# Reading a nanobody's interface with an N-acetyltransferase

The surface this nanobody covers is a stretch of β-strands and an adjoining loop, where hydrophobic side chains lie among charged ones. It belongs to an N-acetyltransferase from a Chloroflexota bacterium. Every structure and outcome here is computed, so treat the effects on binding as plausible estimates rather than measurements.

Target sequence: MNDTPGEGPRIVDAPDAGRYEARLDGQLVGFSEYRLRQDRIIFVHTVVLPEFEGRGFGSRLAAGALDDARARGLSVVPRCPFIAAYIRGHPAYADLVSGSAGEGPAQPAVD

Starting nanobody: EVQLVESGGGVVQPGGSLRLSCVASRIDVEDLVIAWYRQTPGNQRDWLATILTGNETHYADSVKGRFTVSRDNAKNTVYLQMNSLRPEDTALYYCRDLYYKYWGQGTLVTVSS

Predicted starting complex, target first:
Amino acid sequence: MNDTPGEGPRIVDAPDAGRYEARLDGQLVGFSEYRLRQDRIIFVHTVVLPEFEGRGFGSRLAAGALDDARARGLSVVPRCPFIAAYIRGHPAYADLVSGSAGEGPAQPAVD
Amino acid sequence: EVQLVESGGGVVQPGGSLRLSCVASRIDVEDLVIAWYRQTPGNQRDWLATILTGNETHYADSVKGRFTVSRDNAKNTVYLQMNSLRPEDTALYYCRDLYYKYWGQGTLVTVSS
Repeated sequence: MNDTPGEGPRIVDAPDAGRYEARLDGQLVGFSEYRLRQDRIIFVHTVVLPEFEGRGFGSRLAAGALDDARARGLSVVPRCPFIAAYIRGHPAYADLVSGSAGEGPAQPAVD
Repeated sequence: EVQLVESGGGVVQPGGSLRLSCVASRIDVEDLVIAWYRQTPGNQRDWLATILTGNETHYADSVKGRFTVSRDNAKNTVYLQMNSLRPEDTALYYCRDLYYKYWGQGTLVTVSS
């Protein structure tokens, strides 16, 4: 992969705040709040700060959070409409939702 | 469903101050991320300030040092304190909830000599 180096935000877990954060040169540009359970992670809200909207940072945040959940062996409950929509558009993540959530991709849609 | 109502707009002289209110209903404002915007005729809404659930605040460069956003959970209200007002601050001011994306109806601020 050769994305434009250094232009995308870094996606990091901030467990004390209960969220994944997207940061660009140390600045918070967005976050995805979650509630963590033993075997699953429940995404509840996703925000890109207004000064950073329209630059694809929400999608990068979603991908980073879902990749990390997979690496940790967690299933995903996408109560956040943004994350739910991202999974629908990226079927490679669909297996994270199976079997773990009474609240799978059939949840109320995009905000 | 979240409802937001702005108030506190009016006419002030240059150099004056005004405090806008954004009252939330059907959800506690402490659980929301609220941003303020303004709009002049013929233009898009401009972001001004954001207050996060942990009371972290962010400001557009054009208003830093003059405007302050704050939260009063007991009144279920977010405030925008506007100081050192200028004629170019004349606009319709909106609050917006960034979790559920609801907008208020707007409150008009006119700064004129």

Numbering runs sequentially along each chain, with no antibody scheme. At the start, the binder's framework residues Tyr37 and Trp47 rest on the target's Pro50, with Trp47 also reaching Glu51. CDR2 meets the target's Phe31 and Leu49, while CDR3 lies across the strands. Each mutant is made from, and compared with, the best design so far, called the working design.

## Mutant 1: L98S

In brief, what is the expected effect of L98S on binding?

Prediction: Strongly negative. The binder's Leu98, in CDR3, sits against the target's Val47 and Pro50. With serine there, the model cannot place the binder reliably. A small polar side chain probably leaves this hydrophobic patch uncovered.

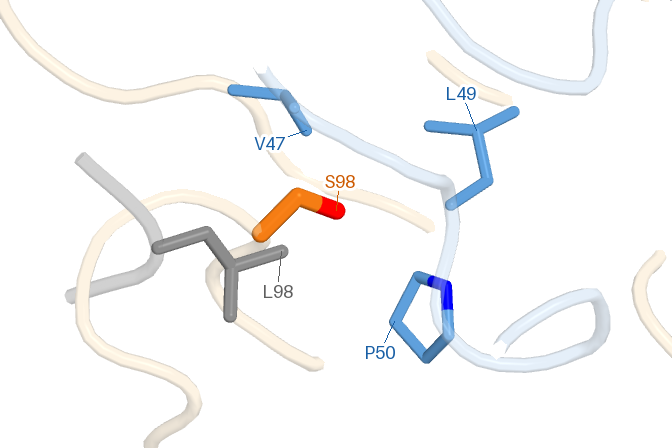
L98S near the target's Val47, Leu49 and Pro50, with the old side chain gray, the new one orange and target residues blue. These views use one predicted model apiece and draw its polar contacts as dashes; the text goes by what most predictions agree on, which may be fewer bonds.

## Mutant 2: E56W and H58Y

Does the E56W/H58Y mutant lose predicted affinity?

Prediction: Yes, a great deal. In CDR2, Glu56 grazes the target's Leu28, and His58 leans on its Leu49. The mutant has no dependable binding pose. Larger rings may crowd this edge, but either mutation could be responsible.

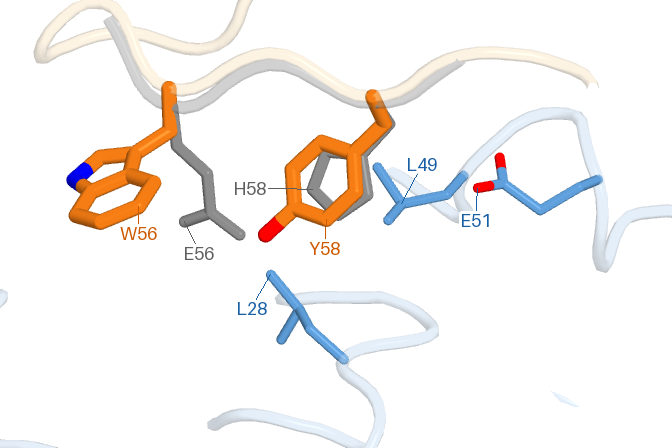
E56W and H58Y, overlaid on the earlier design's pose, near the target's Leu28, Leu49 and Glu51.

## Mutant 3: R96N and Y99H

True or false: R96N with Y99H makes a weaker binder in the model.

Prediction: True, much weaker. In CDR3, Arg96 lightly touches the target's Glu53, while Tyr99 covers its Phe31, His45 and Val47 and hydrogen-bonds to Glu33. The mutant's placement is uncertain. Both replacements are shorter and may fail to reach those glutamates.

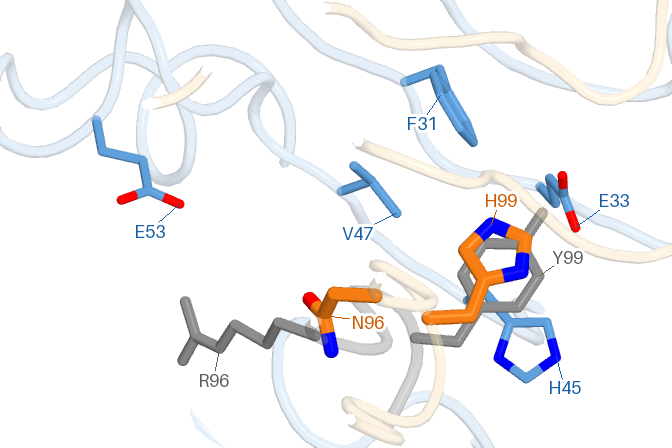
R96N and Y99H beside the target's Phe31, Glu33, His45, Val47 and Glu53.

## Mutant 4: K101G

How is K101G expected to affect binding?

Prediction: Positively. The binder's Lys101 only brushes the target's Thr46, and glycine makes no lasting contact, so the contacts do not explain the gain. Glycine might let CDR3 settle more comfortably. K101G joins the working design.

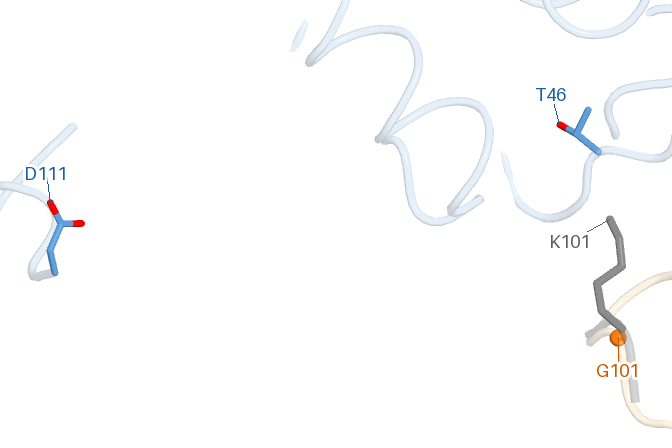
K101G with the target's Thr46 and Asp111.

## Mutant 5: Y100T

Is the Y100T mutant predicted to lose affinity?

Prediction: Yes, affinity falls. The binder's Tyr100 lies against the target's His45, a contact threonine does not keep. Meanwhile, the target's Phe31 loses the binder's Tyr99 and gains its Leu52. In this design, the ring at 100 may help position its neighbor.

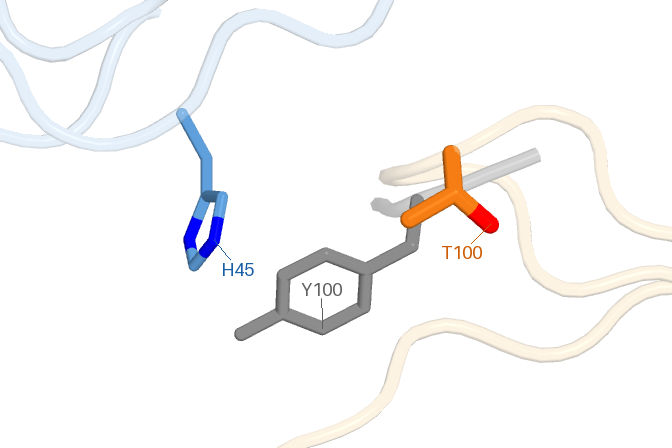
Y100T next to the target's His45.

## Mutant 6: L98W and Y100Q

True or false: L98W with Y100Q weakens computed binding.

Prediction: True, and by a wide margin. Leu98's hold on the target's Val47 and Pro50 and Tyr100's on His45 give way to an unresolved pose. Tryptophan may be too bulky for leucine's place, though the ring at 100 is lost at the same time.

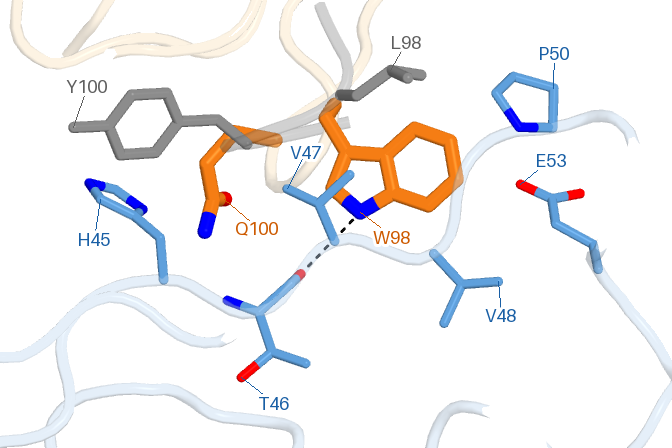
L98W and Y100Q among the target's His45, Val47, Pro50 and Glu53.

## Mutant 7: E56D and L98V

What do E56D and L98V do to predicted binding?

Prediction: They harm it greatly. Asp56 loses the faint contact with the target's Leu28. Val98 only skims the target's Val47, Val48, Pro50 and Glu53, where leucine sat firmly on Val47 and Pro50. The binder's Tyr100 gains a hydrogen bond to His45, but its Tyr99 stops packing against Glu33. Valine's shorter reach is a plausible cause, although it is not tested alone.

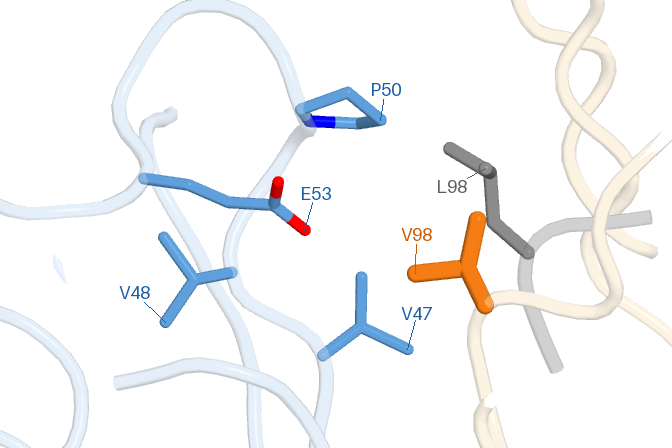
L98V facing the target's Val47, Val48, Pro50 and Glu53.

## Mutant 8: Y99F and Y100N

Does the Y99F/Y100N mutant give up affinity in the model?

Prediction: Yes, it does. Phe99 keeps tyrosine's packing on the target's Phe31, Glu33, His45 and Val47, but lacks the hydroxyl that bonds to Glu33. Asn100 lets go of His45. Either loss could matter.

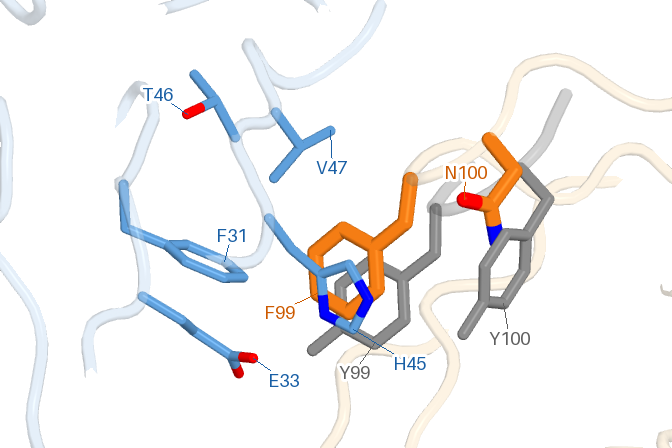
Y99F and Y100N over the target's Phe31, Glu33, His45 and Val47.

## Mutant 9: Y99F and Y100V

True or false: Y99F with Y100V gives a weaker predicted binder.

Prediction: True, far weaker. Phe99 still covers the target's Phe31, His45 and Val47, but now loses both the hydrogen bond and the packing with Glu33. Val100 does not hold His45. Since mutant 8 differs only at 100, this position seems to influence how residue 99 sits.

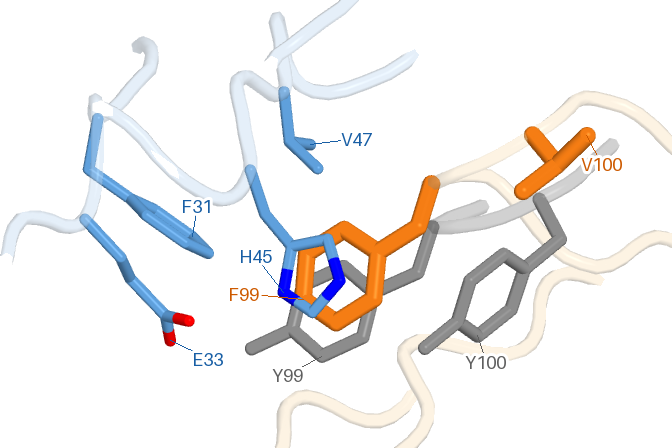
Y99F and Y100V against the target's Phe31, Glu33, His45 and Val47.

## Mutant 10: T50F and Y99S

What is the computed effect of T50F with Y99S?

Prediction: Very negative. The binder's Thr50, in CDR2, just reaches the target's Pro50, and Tyr99 spans the strands to Glu33. After the mutations, no convincing complex emerges. Serine is probably too short to do tyrosine's job, and phenylalanine may crowd the target's loop.

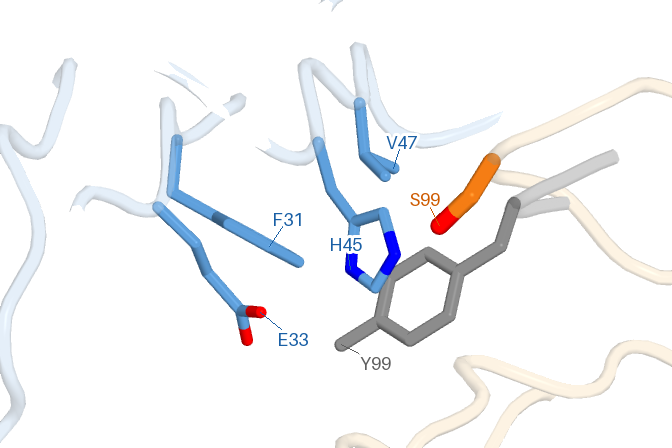
Y99S with the target's Phe31, Glu33, His45 and Val47.

## Mutant 11: L98F and Y99R

Is the L98F/Y99R mutant expected to lose affinity?

Prediction: Yes, heavily. Leu98 on the target's Val47 and Pro50, and Tyr99 on the neighboring strand surface, are replaced together, and the model finds no trustworthy pose. Phenylalanine may fit leucine's place poorly. Arginine could in principle pair with the target's Glu33, but this mutant cannot separate their effects.

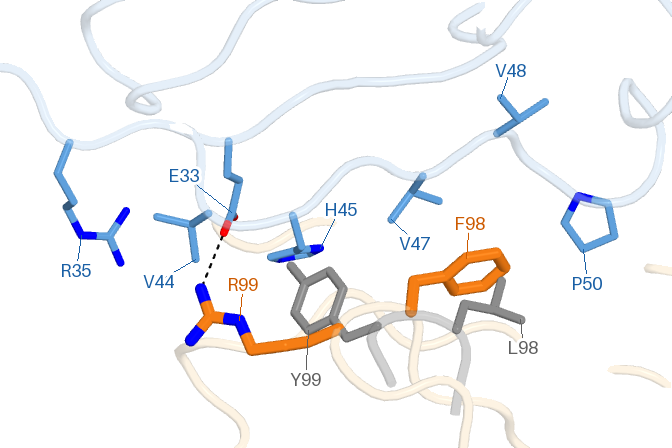
L98F and Y99R near the target's Glu33, Arg35, His45, Val47 and Pro50.

## Mutant 12: T50D and Y99F

True or false: T50D with Y99F lowers modelled binding strength.

Prediction: True, it drops sharply. The binder's position becomes uncertain. Aspartate puts a charge where Thr50 grazes the target's nonpolar Pro50, and phenylalanine removes the hydroxyl that Tyr99 offers Glu33. Both could contribute.

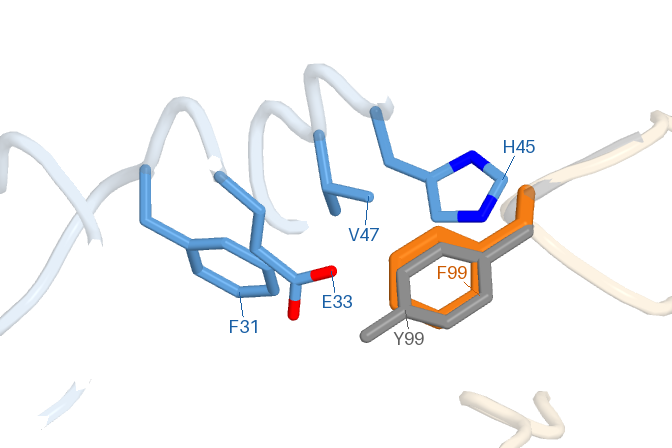
Y99F, overlaid on the earlier design's pose, with the target's Phe31, Glu33, His45 and Val47.

## Mutant 13: L52F and Y100R

Briefly, how should L52F with Y100R affect predicted binding?

Prediction: Very badly. In the working design, CDR2's Leu52 lightly touches the target's Leu28 and Leu49, and Tyr100 rests on His45. The mutant yields no reliable arrangement, so contacts cannot show whether the added bulk at 52 or the change at 100 matters more.

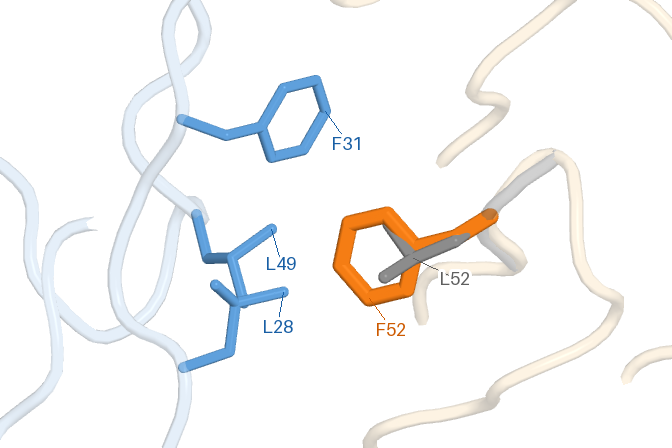
L52F, overlaid on the earlier design's pose, near the target's Leu28, Phe31 and Leu49.

## Mutant 14: Y99R and Y100K

Does the Y99R/Y100K mutant lose computed affinity?

Prediction: No, it gains affinity. Arg99 gives up tyrosine's packing on the target's Phe31 and Val47, keeps that on Glu33 and His45, and turns the hydrogen bond with Glu33 into a salt bridge. Lys100 only brushes His45, while the binder's Leu52 settles onto Leu49.

The charge pair is an appealing explanation, though neither mutation is isolated. Arg99 also appears in mutant 11, but here it has Leu98 and Lys100 beside it. Both mutations enter the working design.

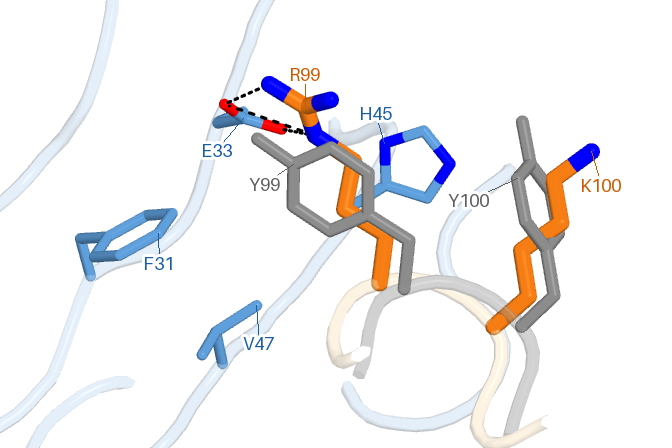
Y99R and Y100K beside the target's Phe31, Glu33, His45 and Val47.

## Mutant 15: D31E and K100T

True or false: D31E with K100T makes a weaker binder in the model.

Prediction: False, it becomes stronger. The binder's residue 31, in CDR1, has no persistent target contact as aspartate or glutamate, and Thr100 drops lysine's light touch on the target's His45. The contacts do not account for the gain. Threonine at 100 is unfavorable in mutant 5, so its effect may depend on the rest of the binder, perhaps on Arg99. Both mutations are carried forward.

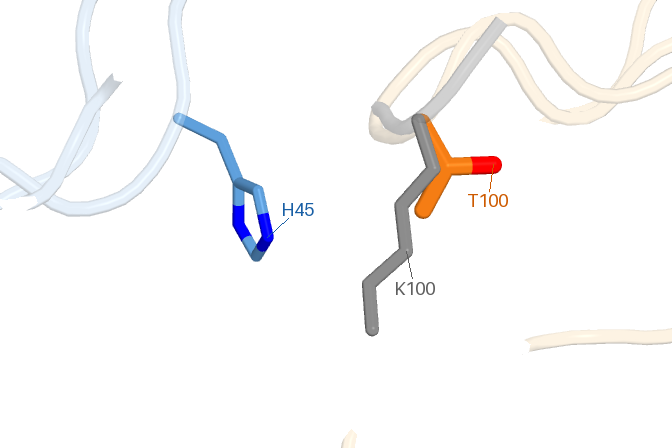
K100T next to the target's His45.

## Mutant 16: E30R and L98I

What is the expected effect of E30R with L98I?

Prediction: Strongly negative. CDR1's Glu30 grazes the target's Arg35 and His45, whereas Arg30 makes no stable contact. Ile98 still sits on Val47 and Pro50, yet the working design's salt bridge from Arg96 to the target's Glu53 disappears. Isoleucine's different branching may shift CDR3, or Arg30 may be repelled by Arg35.

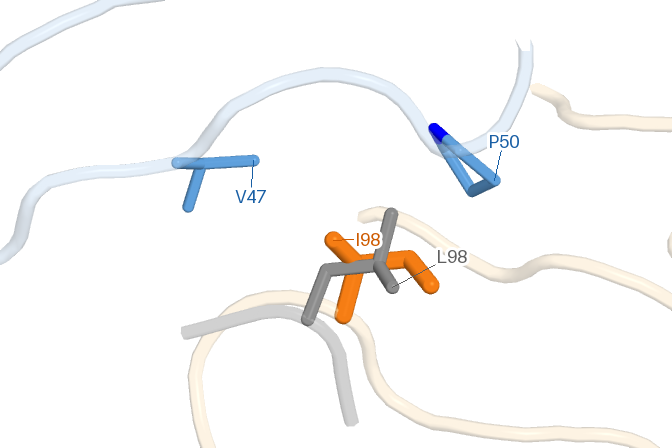
L98I against the target's Val47 and Pro50.

## What this target wants from a binder

The best design overall is mutant 15, which carries D31E, Y99R, Y100T and K101G. It is predicted to bind far better than the starting nanobody, and its interface is modelled with confidence.

Final sequence: EVQLVESGGGVVQPGGSLRLSCVASRIDVEELVIAWYRQTPGNQRDWLATILTGNETHYADSVKGRFTVSRDNAKNTVYLQMNSLRPEDTALYYCRDLRTGYWGQGTLVTVSS

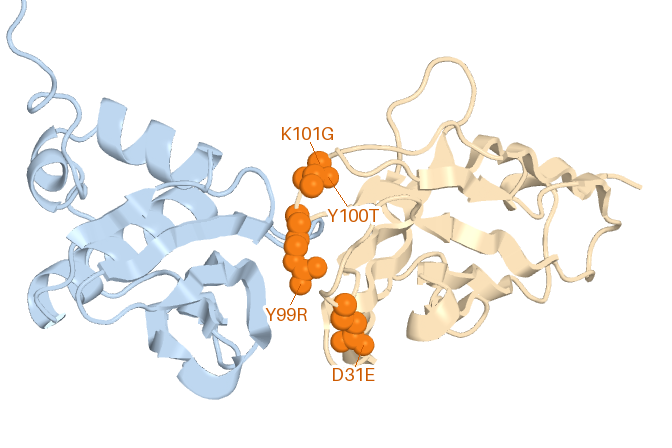
The whole final complex, with the target pale blue, the binder pale orange and side chains that differ from the start as orange spheres.

The predictions favor a hydrophobic center bordered by charge pairs. The binder's Leu98 covers the target's Val47 and Pro50, and Tyr37 and Trp47, which are never varied, add aromatic packing on Pro50. The binder's Leu52 and His58 rest on Leu49, with His58 also hydrogen-bonding to Glu51. Long, positive side chains suit the two flanking glutamates: Arg99 pairs with the target's Glu33 while lying against His45, and Arg96 pairs with Glu53.

Elsewhere in CDR3, the model prefers glycine to lysine at 101. Tyrosine at 100 appears useful beside Tyr99, but the best design, with Arg99, does without it.

The predictions argue against replacing Leu98, since every mutant that does so fares far worse, although only serine is tested alone. They also discourage shorter side chains at 99, aromatic substitutions in CDR2, aspartate at 50 and arginine at 30. These last cautions come from paired mutations and are less certain.